Designing a nanobody against a stress-response A/B barrel protein

The target was a stress-response A/B barrel domain-containing protein from Spirosomataceae.

Target sequence: MAFACSPKEESQEVETEATSEANPITEPAEINPFIHHVYFYLNNPESKEDRDKLVEGLNKLAEVETIQAHYIGFPASTDREVIVKDYQVSWMCFFKNLEEEEMYQKDPIHLKFIEDYGHLWSTVKVYDSIGE

Starting nanobody: QVQLVESGGGLVQAGGSLRLSCAASRSIADILYLGWYRQAPGKQRELVADIRKSGETGYADSVKGRFTIARDNAKNTAYLQMNSLKPEDTAVYYCNAIHADYADEKLWGQGTQVTVSS

Structure prediction before any mutation:
Amino acid sequence: MAFACSPKEESQEVETEATSEANPITEPAEINPFIHHVYFYLNNPESKEDRDKLVEGLNKLAEVETIQAHYIGFPASTDREVIVKDYQVSWMCFFKNLEEEEMYQKDPIHLKFIEDYGHLWSTVKVYDSIGE
Amino acid sequence: QVQLVESGGGLVQAGGSLRLSCAASRSIADILYLGWYRQAPGKQRELVADIRKSGETGYADSVKGRFTIARDNAKNTAYLQMNSLKPEDTAVYYCNAIHADYADEKLWGQGTQVTVSS
């Protein structure tokens, strides 16, 4: 067994080798996870350069310690009337609870992200939810 | 909550100058990002100039050398000095900010009209 703190069999509880680009969450969230989901609307919606810069910033933002899991996504090629597709980047984070999401909001990494990358978007839509 | 109010718009002849103000209801020193945007009728809203908490500034190519963004923390106000105005600068100008205490919320003012006559 390679690691004493968590044997490889623990990672077998979370078998996640199904996708190549967007990794599914490899460990279950804590009971009653807090989900913070942000949809970014860029100032230049058709700019791949600006989108890639935002993703660069989000990869740095992902280093905040209270984030249990994260996912960066883009509008899918789906076509039903109820599907919202007018955003450019989706940022989804899982936290243990509201308190840890609030710590994320005030984390220096998060404030630096806003300062360095805030010029890229015109607005966001934020959906916070709690599981049961 | 932070509220933003723009002022200083108006009618000016080409070649003239205007200074726009964006007054914040809370300390502007806690603003992580402040930007000026403009939107002409039938056009998309575009970024004109911005300033970060660090003091670093940015400008759209169409306004470089003519417009200057600054902030005055003591007055809780940001400014956009617009010189050498052209008819194509005609638009509604909006102030936009992100405050440290509400960092996942980008706040918009109601806008101020700038009209540049030829």

Every structure and every change in binding described here was predicted by computation, not measured.

The first mutant changed arginine 52 to glutamine, in the nanobody's CDR2 (numbering runs sequentially along each chain). The prediction was that, if tested, it should come out level with the starting design. Arginine had rested against the target's Glu115 and hydrogen-bonded to its His119, and glutamine kept only the bond. The binder's Ser54 lost its hydrogen bonds to Glu115, while its Tyr37 and Leu47 gained packing against the target's Ser122 and Asn43, respectively. Gains and losses may have cancelled, and arginine stayed.

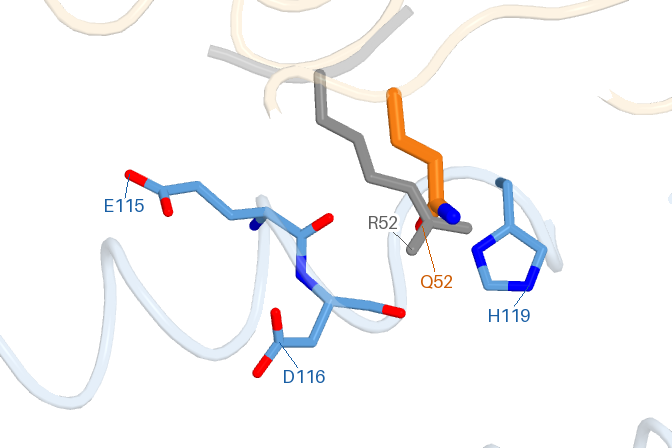
Arginine 52 to glutamine, with the old side chain in gray, the new one in orange, and the target's Glu115, Asp116 and His119 in blue. The close-ups each come from a single predicted structure, whose polar contacts are dashed; only those that persist from model to model count as bonds in the text.

Next door came lysine 53 to arginine. Under this substitution, the modelled interface became neither stronger nor weaker. Both side chains are long and positively charged, and both only grazed the target's Glu115, so there seemed little to choose between them. Lysine was retained.

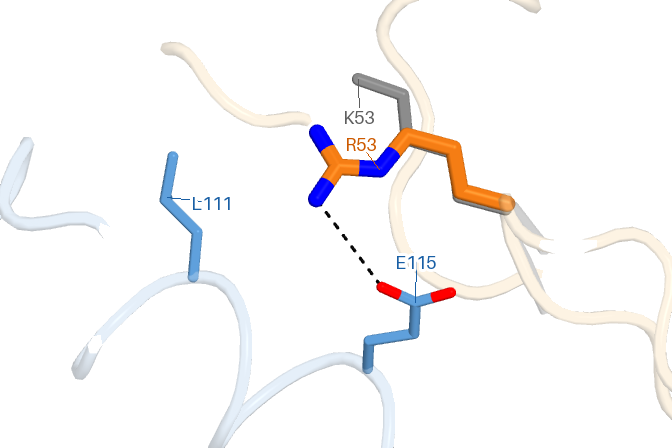
Lysine 53 to arginine, beside the target's Leu111 and Glu115.

Then came arginine 52 to asparagine. Placed in the starting design, it seemed favorable to predicted binding. Asparagine still lay against the target's Glu115 but gave up the hydrogen bond to His119, so the contacts alone did not explain the gain. Perhaps a short polar side chain fitted more easily, with less flexibility to lose on binding. This became the best design so far.

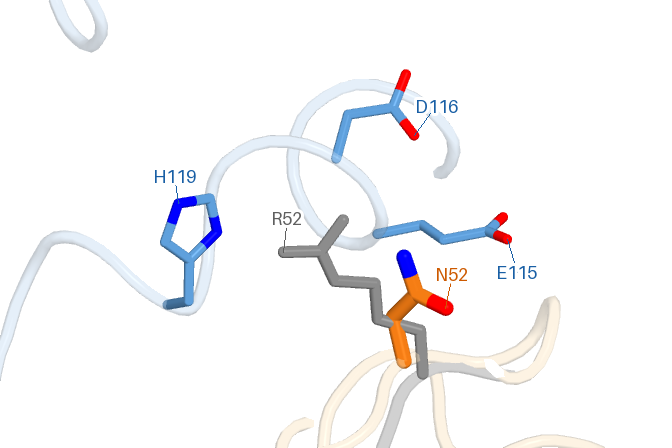
Arginine 52 to asparagine, with the target's Glu115, Asp116 and His119.

Still in CDR2, serine 54 to alanine was expected to come out even with the best design so far. Removing the hydroxyl cost the side-chain hydrogen bond to the target's Glu115, while the backbone bond survived. That suggested the hydroxyl contributed little, and the substitution was not carried forward.

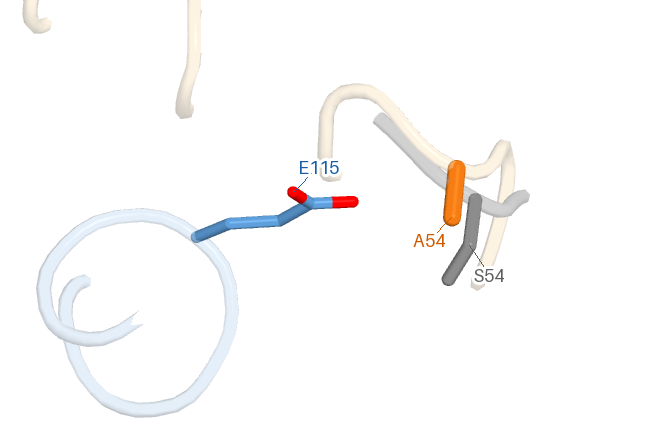
Serine 54 to alanine, next to the target's Glu115.

With lysine 53 to tyrosine, the interface was predicted to weaken. In the design carrying Asn52, Lys53 had settled against the target's Glu115, whereas tyrosine hardly reached it. A flexible, positive side chain probably suited that acidic neighbor better than a neutral ring, which also fitted the earlier tolerance of arginine. Lysine stayed.

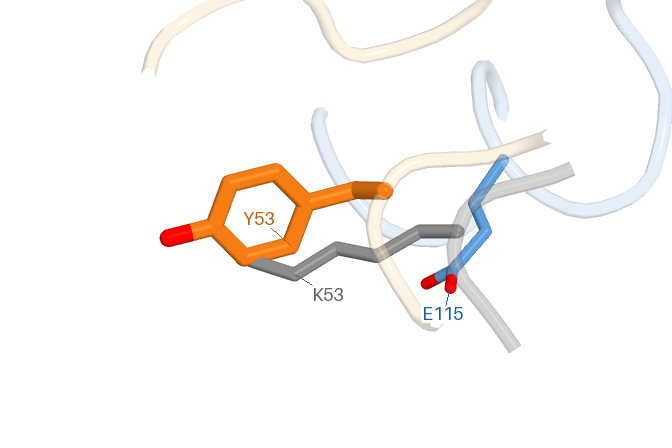
Lysine 53 to tyrosine, near the target's Glu115.

Over in CDR1, leucine 32 to glycine appeared highly unfavorable to computed binding. Leucine had covered Leu111 and Ile114, a hydrophobic patch on a target helix. With glycine, the nanobody could not be placed reliably on the target, so there were no new contacts to interpret. Glycine has no side chain to bury and can loosen a loop, and either might have mattered. Leucine was kept.

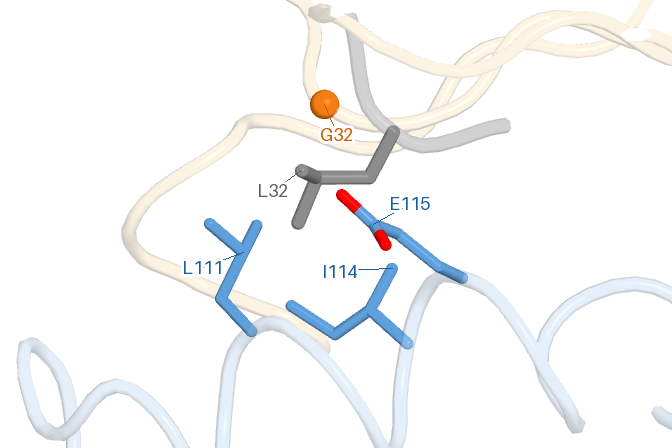
Leucine 32 to glycine, with the target's Leu111, Ile114 and Glu115.

In CDR3, aspartate 104 to serine gave a mutant predicted to tie with the best design so far. Serine kept the hydrogen bond to the target's Gln105 and removed a negative charge near its Glu101. However, the packing against Gln105 went, and the binder's Glu56 now sat near the similarly charged Asp116 of the target. These effects may have offset one another, and aspartate remained.

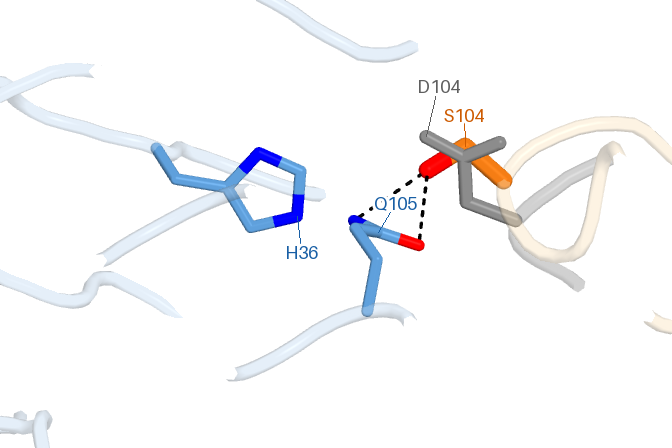
Aspartate 104 to serine, with the target's His36 and Gln105.

Back in CDR2, under asparagine 52 to lysine, the computed interface became weaker. Lysine still leaned on the target's Glu115 and added a salt bridge to its Asp116. Elsewhere, the binder's Trp108 gained a hydrogen bond to the backbone of the target's Ser122, while Lys53 lost its packing against Glu115. The new bonds apparently did not repay the cost of fitting in a longer chain, so asparagine stayed.

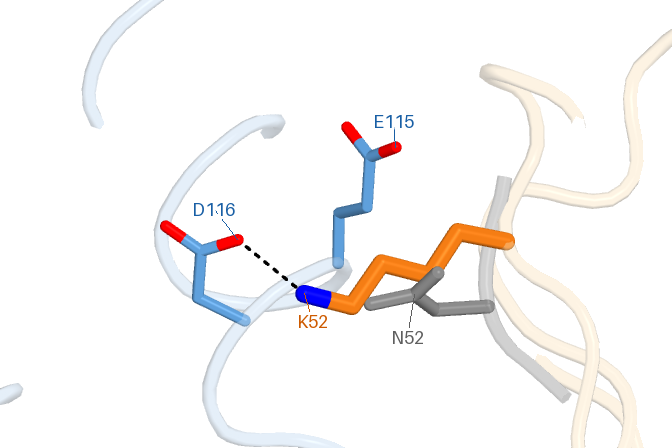
Asparagine 52 to lysine, beside the target's Glu115 and Asp116.

The next mutant changed alanine 103 to proline, in CDR3. In the best design so far, this looked favorable to modelled binding. Alanine had only brushed the target's Gln105, His110, Leu111 and Ile114, whereas proline sat snugly against Gln105, His110 and Leu111. Its ring probably filled space that a methyl group could not, and it may also have stiffened the loop. Pro103 was carried forward with Asn52.

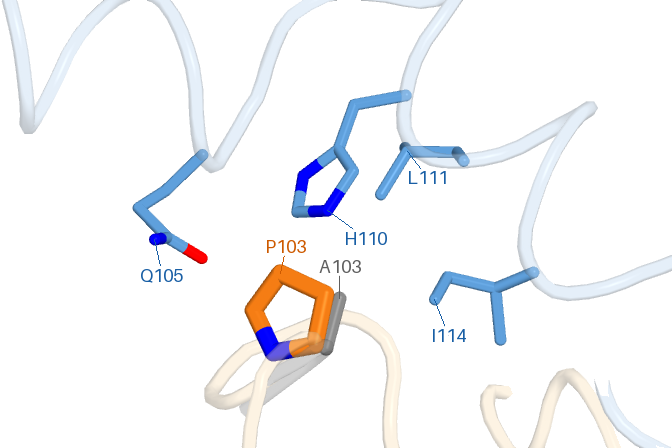
Alanine 103 to proline, with the target's Gln105, His110, Leu111 and Ile114.

On that background, asparagine 52 to arginine restored the starting residue. If tested, it was expected to fall behind the best design so far. Arginine kept the contact with the target's Glu115 and recovered the hydrogen bond to His119, but once again an added bond brought no advantage. Together with glutamine and lysine, it suggested that a compact side chain mattered more here. Asparagine was retained.

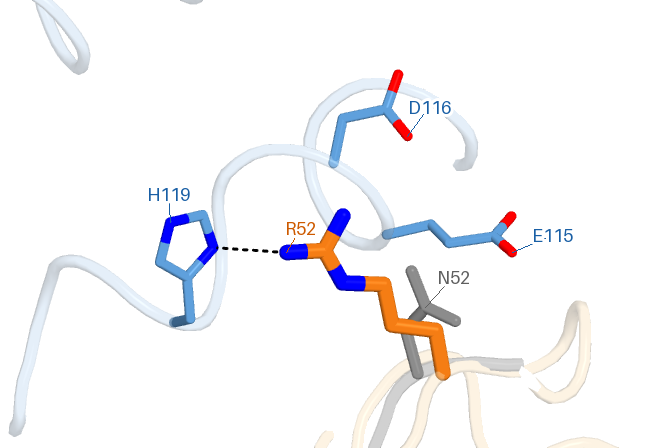
Asparagine 52 to arginine, with the target's Glu115, Asp116 and His119.

Under aspartate 50 to glutamate, also in CDR2, the predicted interface became much weaker. Aspartate had scarcely met the target's His119. Glutamate pressed against it, and the binder's Asp104 lost its packing on the target's Gln105. The longer side chain may have crowded the site or pushed its charge away from water, though these modest contact changes did not explain so large a loss. The mutant was dropped.

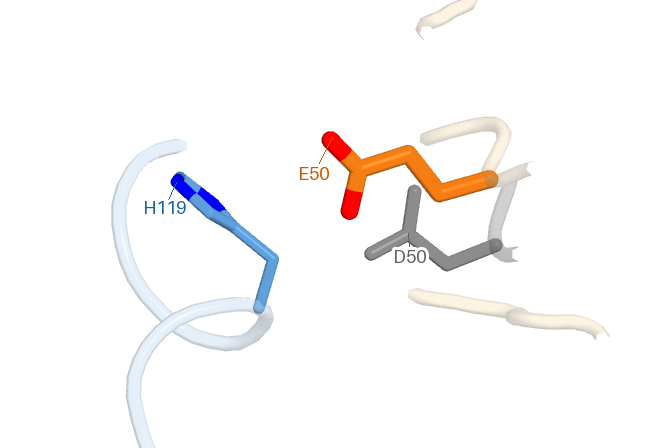
Aspartate 50 to glutamate, near the target's His119.

Two CDR1 substitutions then came together, isoleucine 28 to methionine and leucine 32 to tyrosine. The pair seemed favorable to predicted binding. Position 28 had no lasting contact with the target before or after. Tyr32 covered the target's Leu111 and Ile114, as leucine had, and the binder's Ala100 now also met Leu111. An aromatic ring could plausibly suit that patch, but neither substitution was tried alone, so neither could take the credit. Both entered the best design so far.

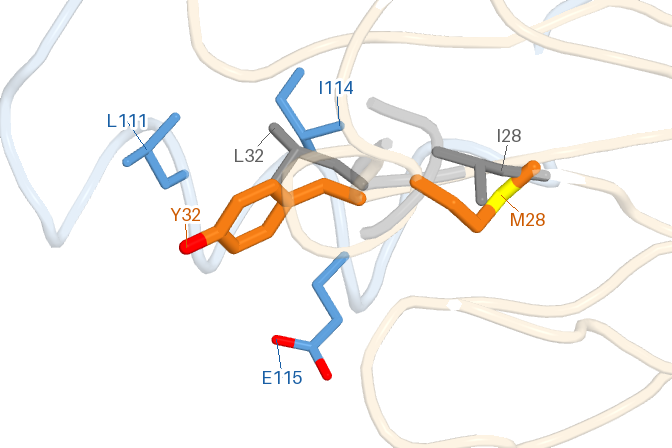
Leucine 32 to tyrosine and isoleucine 28 to methionine, with the target's Leu111, Ile114 and Glu115.

In CDR3, lysine 106 to isoleucine was predicted to come out far behind the best design so far. Lysine had lain along the target's Trp121 and hydrogen-bonded to the backbone of Gly118 and Trp121. The mutant yielded no trustworthy bound arrangement. Isoleucine is shorter, branched and unable to donate a side-chain hydrogen bond, so it probably removed an anchor. Lysine stayed.

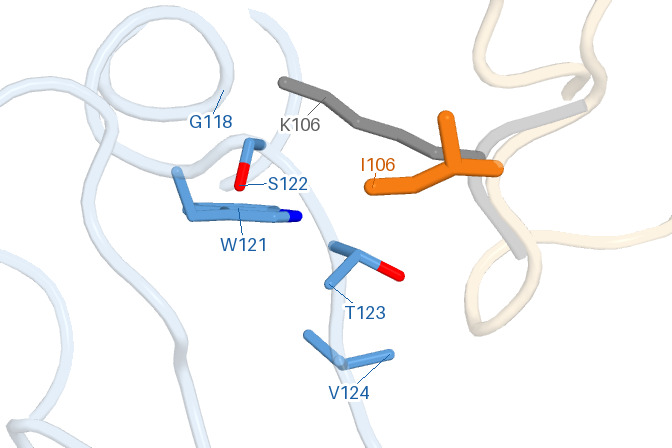
Lysine 106 to isoleucine, laid onto the earlier design's pose, with the target's Gly118, Trp121 and Ser122.

With tyrosine 32 to tryptophan, the modelled interface became far weaker. Tryptophan still covered the target's Leu111 and Ile114, and the binder's Lys53 gained contact with Leu111. But the binder's Ala100 and Leu47 lost their packing against the target's Leu111 and Asn43, and its Ser54 lost the backbone hydrogen bond to Glu115. Such scattered losses suggested that the larger ring had shifted the way the nanobody sat. Tyrosine remained.

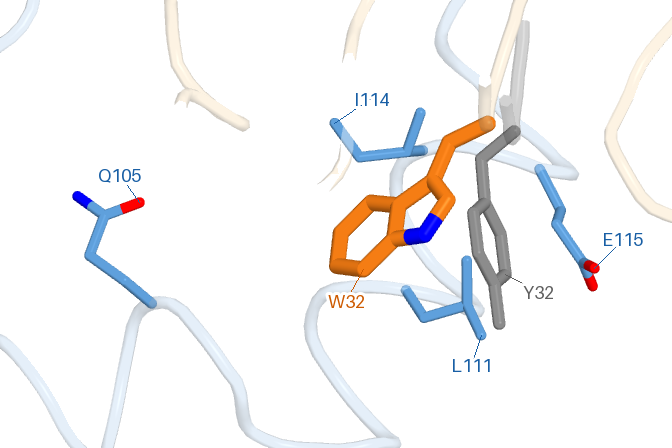
Tyrosine 32 to tryptophan, with the target's Gln105, Leu111, Ile114 and Glu115.

Back in CDR2, aspartate 50 to serine appeared favorable to computed binding. Serine, like aspartate, only skimmed the target's His119, so no new contact accounted for the gain. Given the result with glutamate, a small, uncharged residue may have been easier to accommodate here than an acidic one. The substitution was kept.

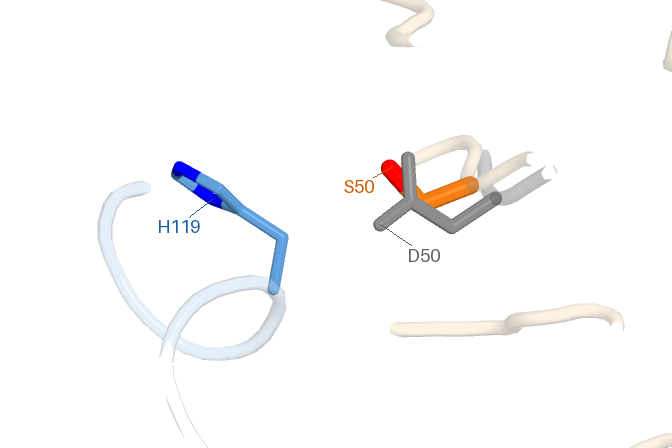
Aspartate 50 to serine, near the target's His119.

That mutant was the best design overall, with a confidently modelled interface and predicted binding far better than at the start. It carried Met28, Tyr32, Ser50, Asn52 and Pro103.

Final nanobody: QVQLVESGGGLVQAGGSLRLSCAASRSMADIYYLGWYRQAPGKQRELVASINKSGETGYADSVKGRFTIARDNAKNTAYLQMNSLKPEDTAVYYCNAIHADYPDEKLWGQGTQVTVSS

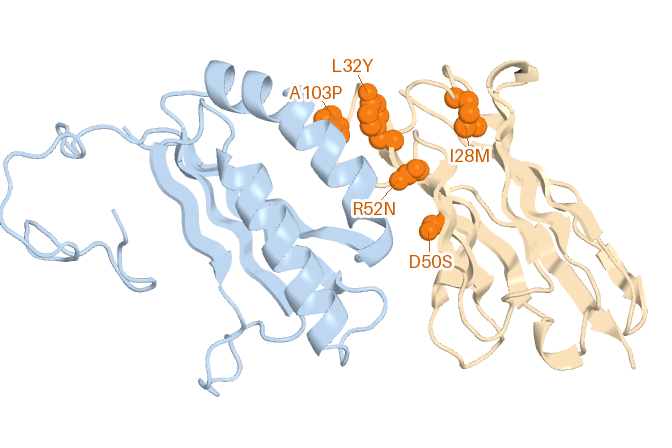
The final complex, with the target in pale blue, the binder in pale orange, and the side chains that differ from the start as orange spheres.

So what did this target want from a binder? The predictions favored covering its Leu111 and Ile114 with a substantial side chain at binder position 32, either leucine or, alongside Met28, tyrosine. They favored proline at 103, against the target's Gln105 and His110, and lysine at 106, reaching the backbone of Gly118 and Trp121. The binder's Tyr33, Tyr37, Leu47 and Ile98 also lined the interface, but they were never varied.

In CDR2, facing the target's Glu115 and His119, the predictions preferred compact, neutral, polar residues, with serine at 50 and asparagine at 52. Position 53 accepted either lysine or arginine, while 54 tolerated alanine and 104 tolerated serine. The predictions argued against glycine or tryptophan at 32, glutamate at 50, long basic residues at 52, tyrosine at 53 and isoleucine at 106. At position 52 especially, they favored the short side chain even when a longer one offered an extra hydrogen bond or salt bridge.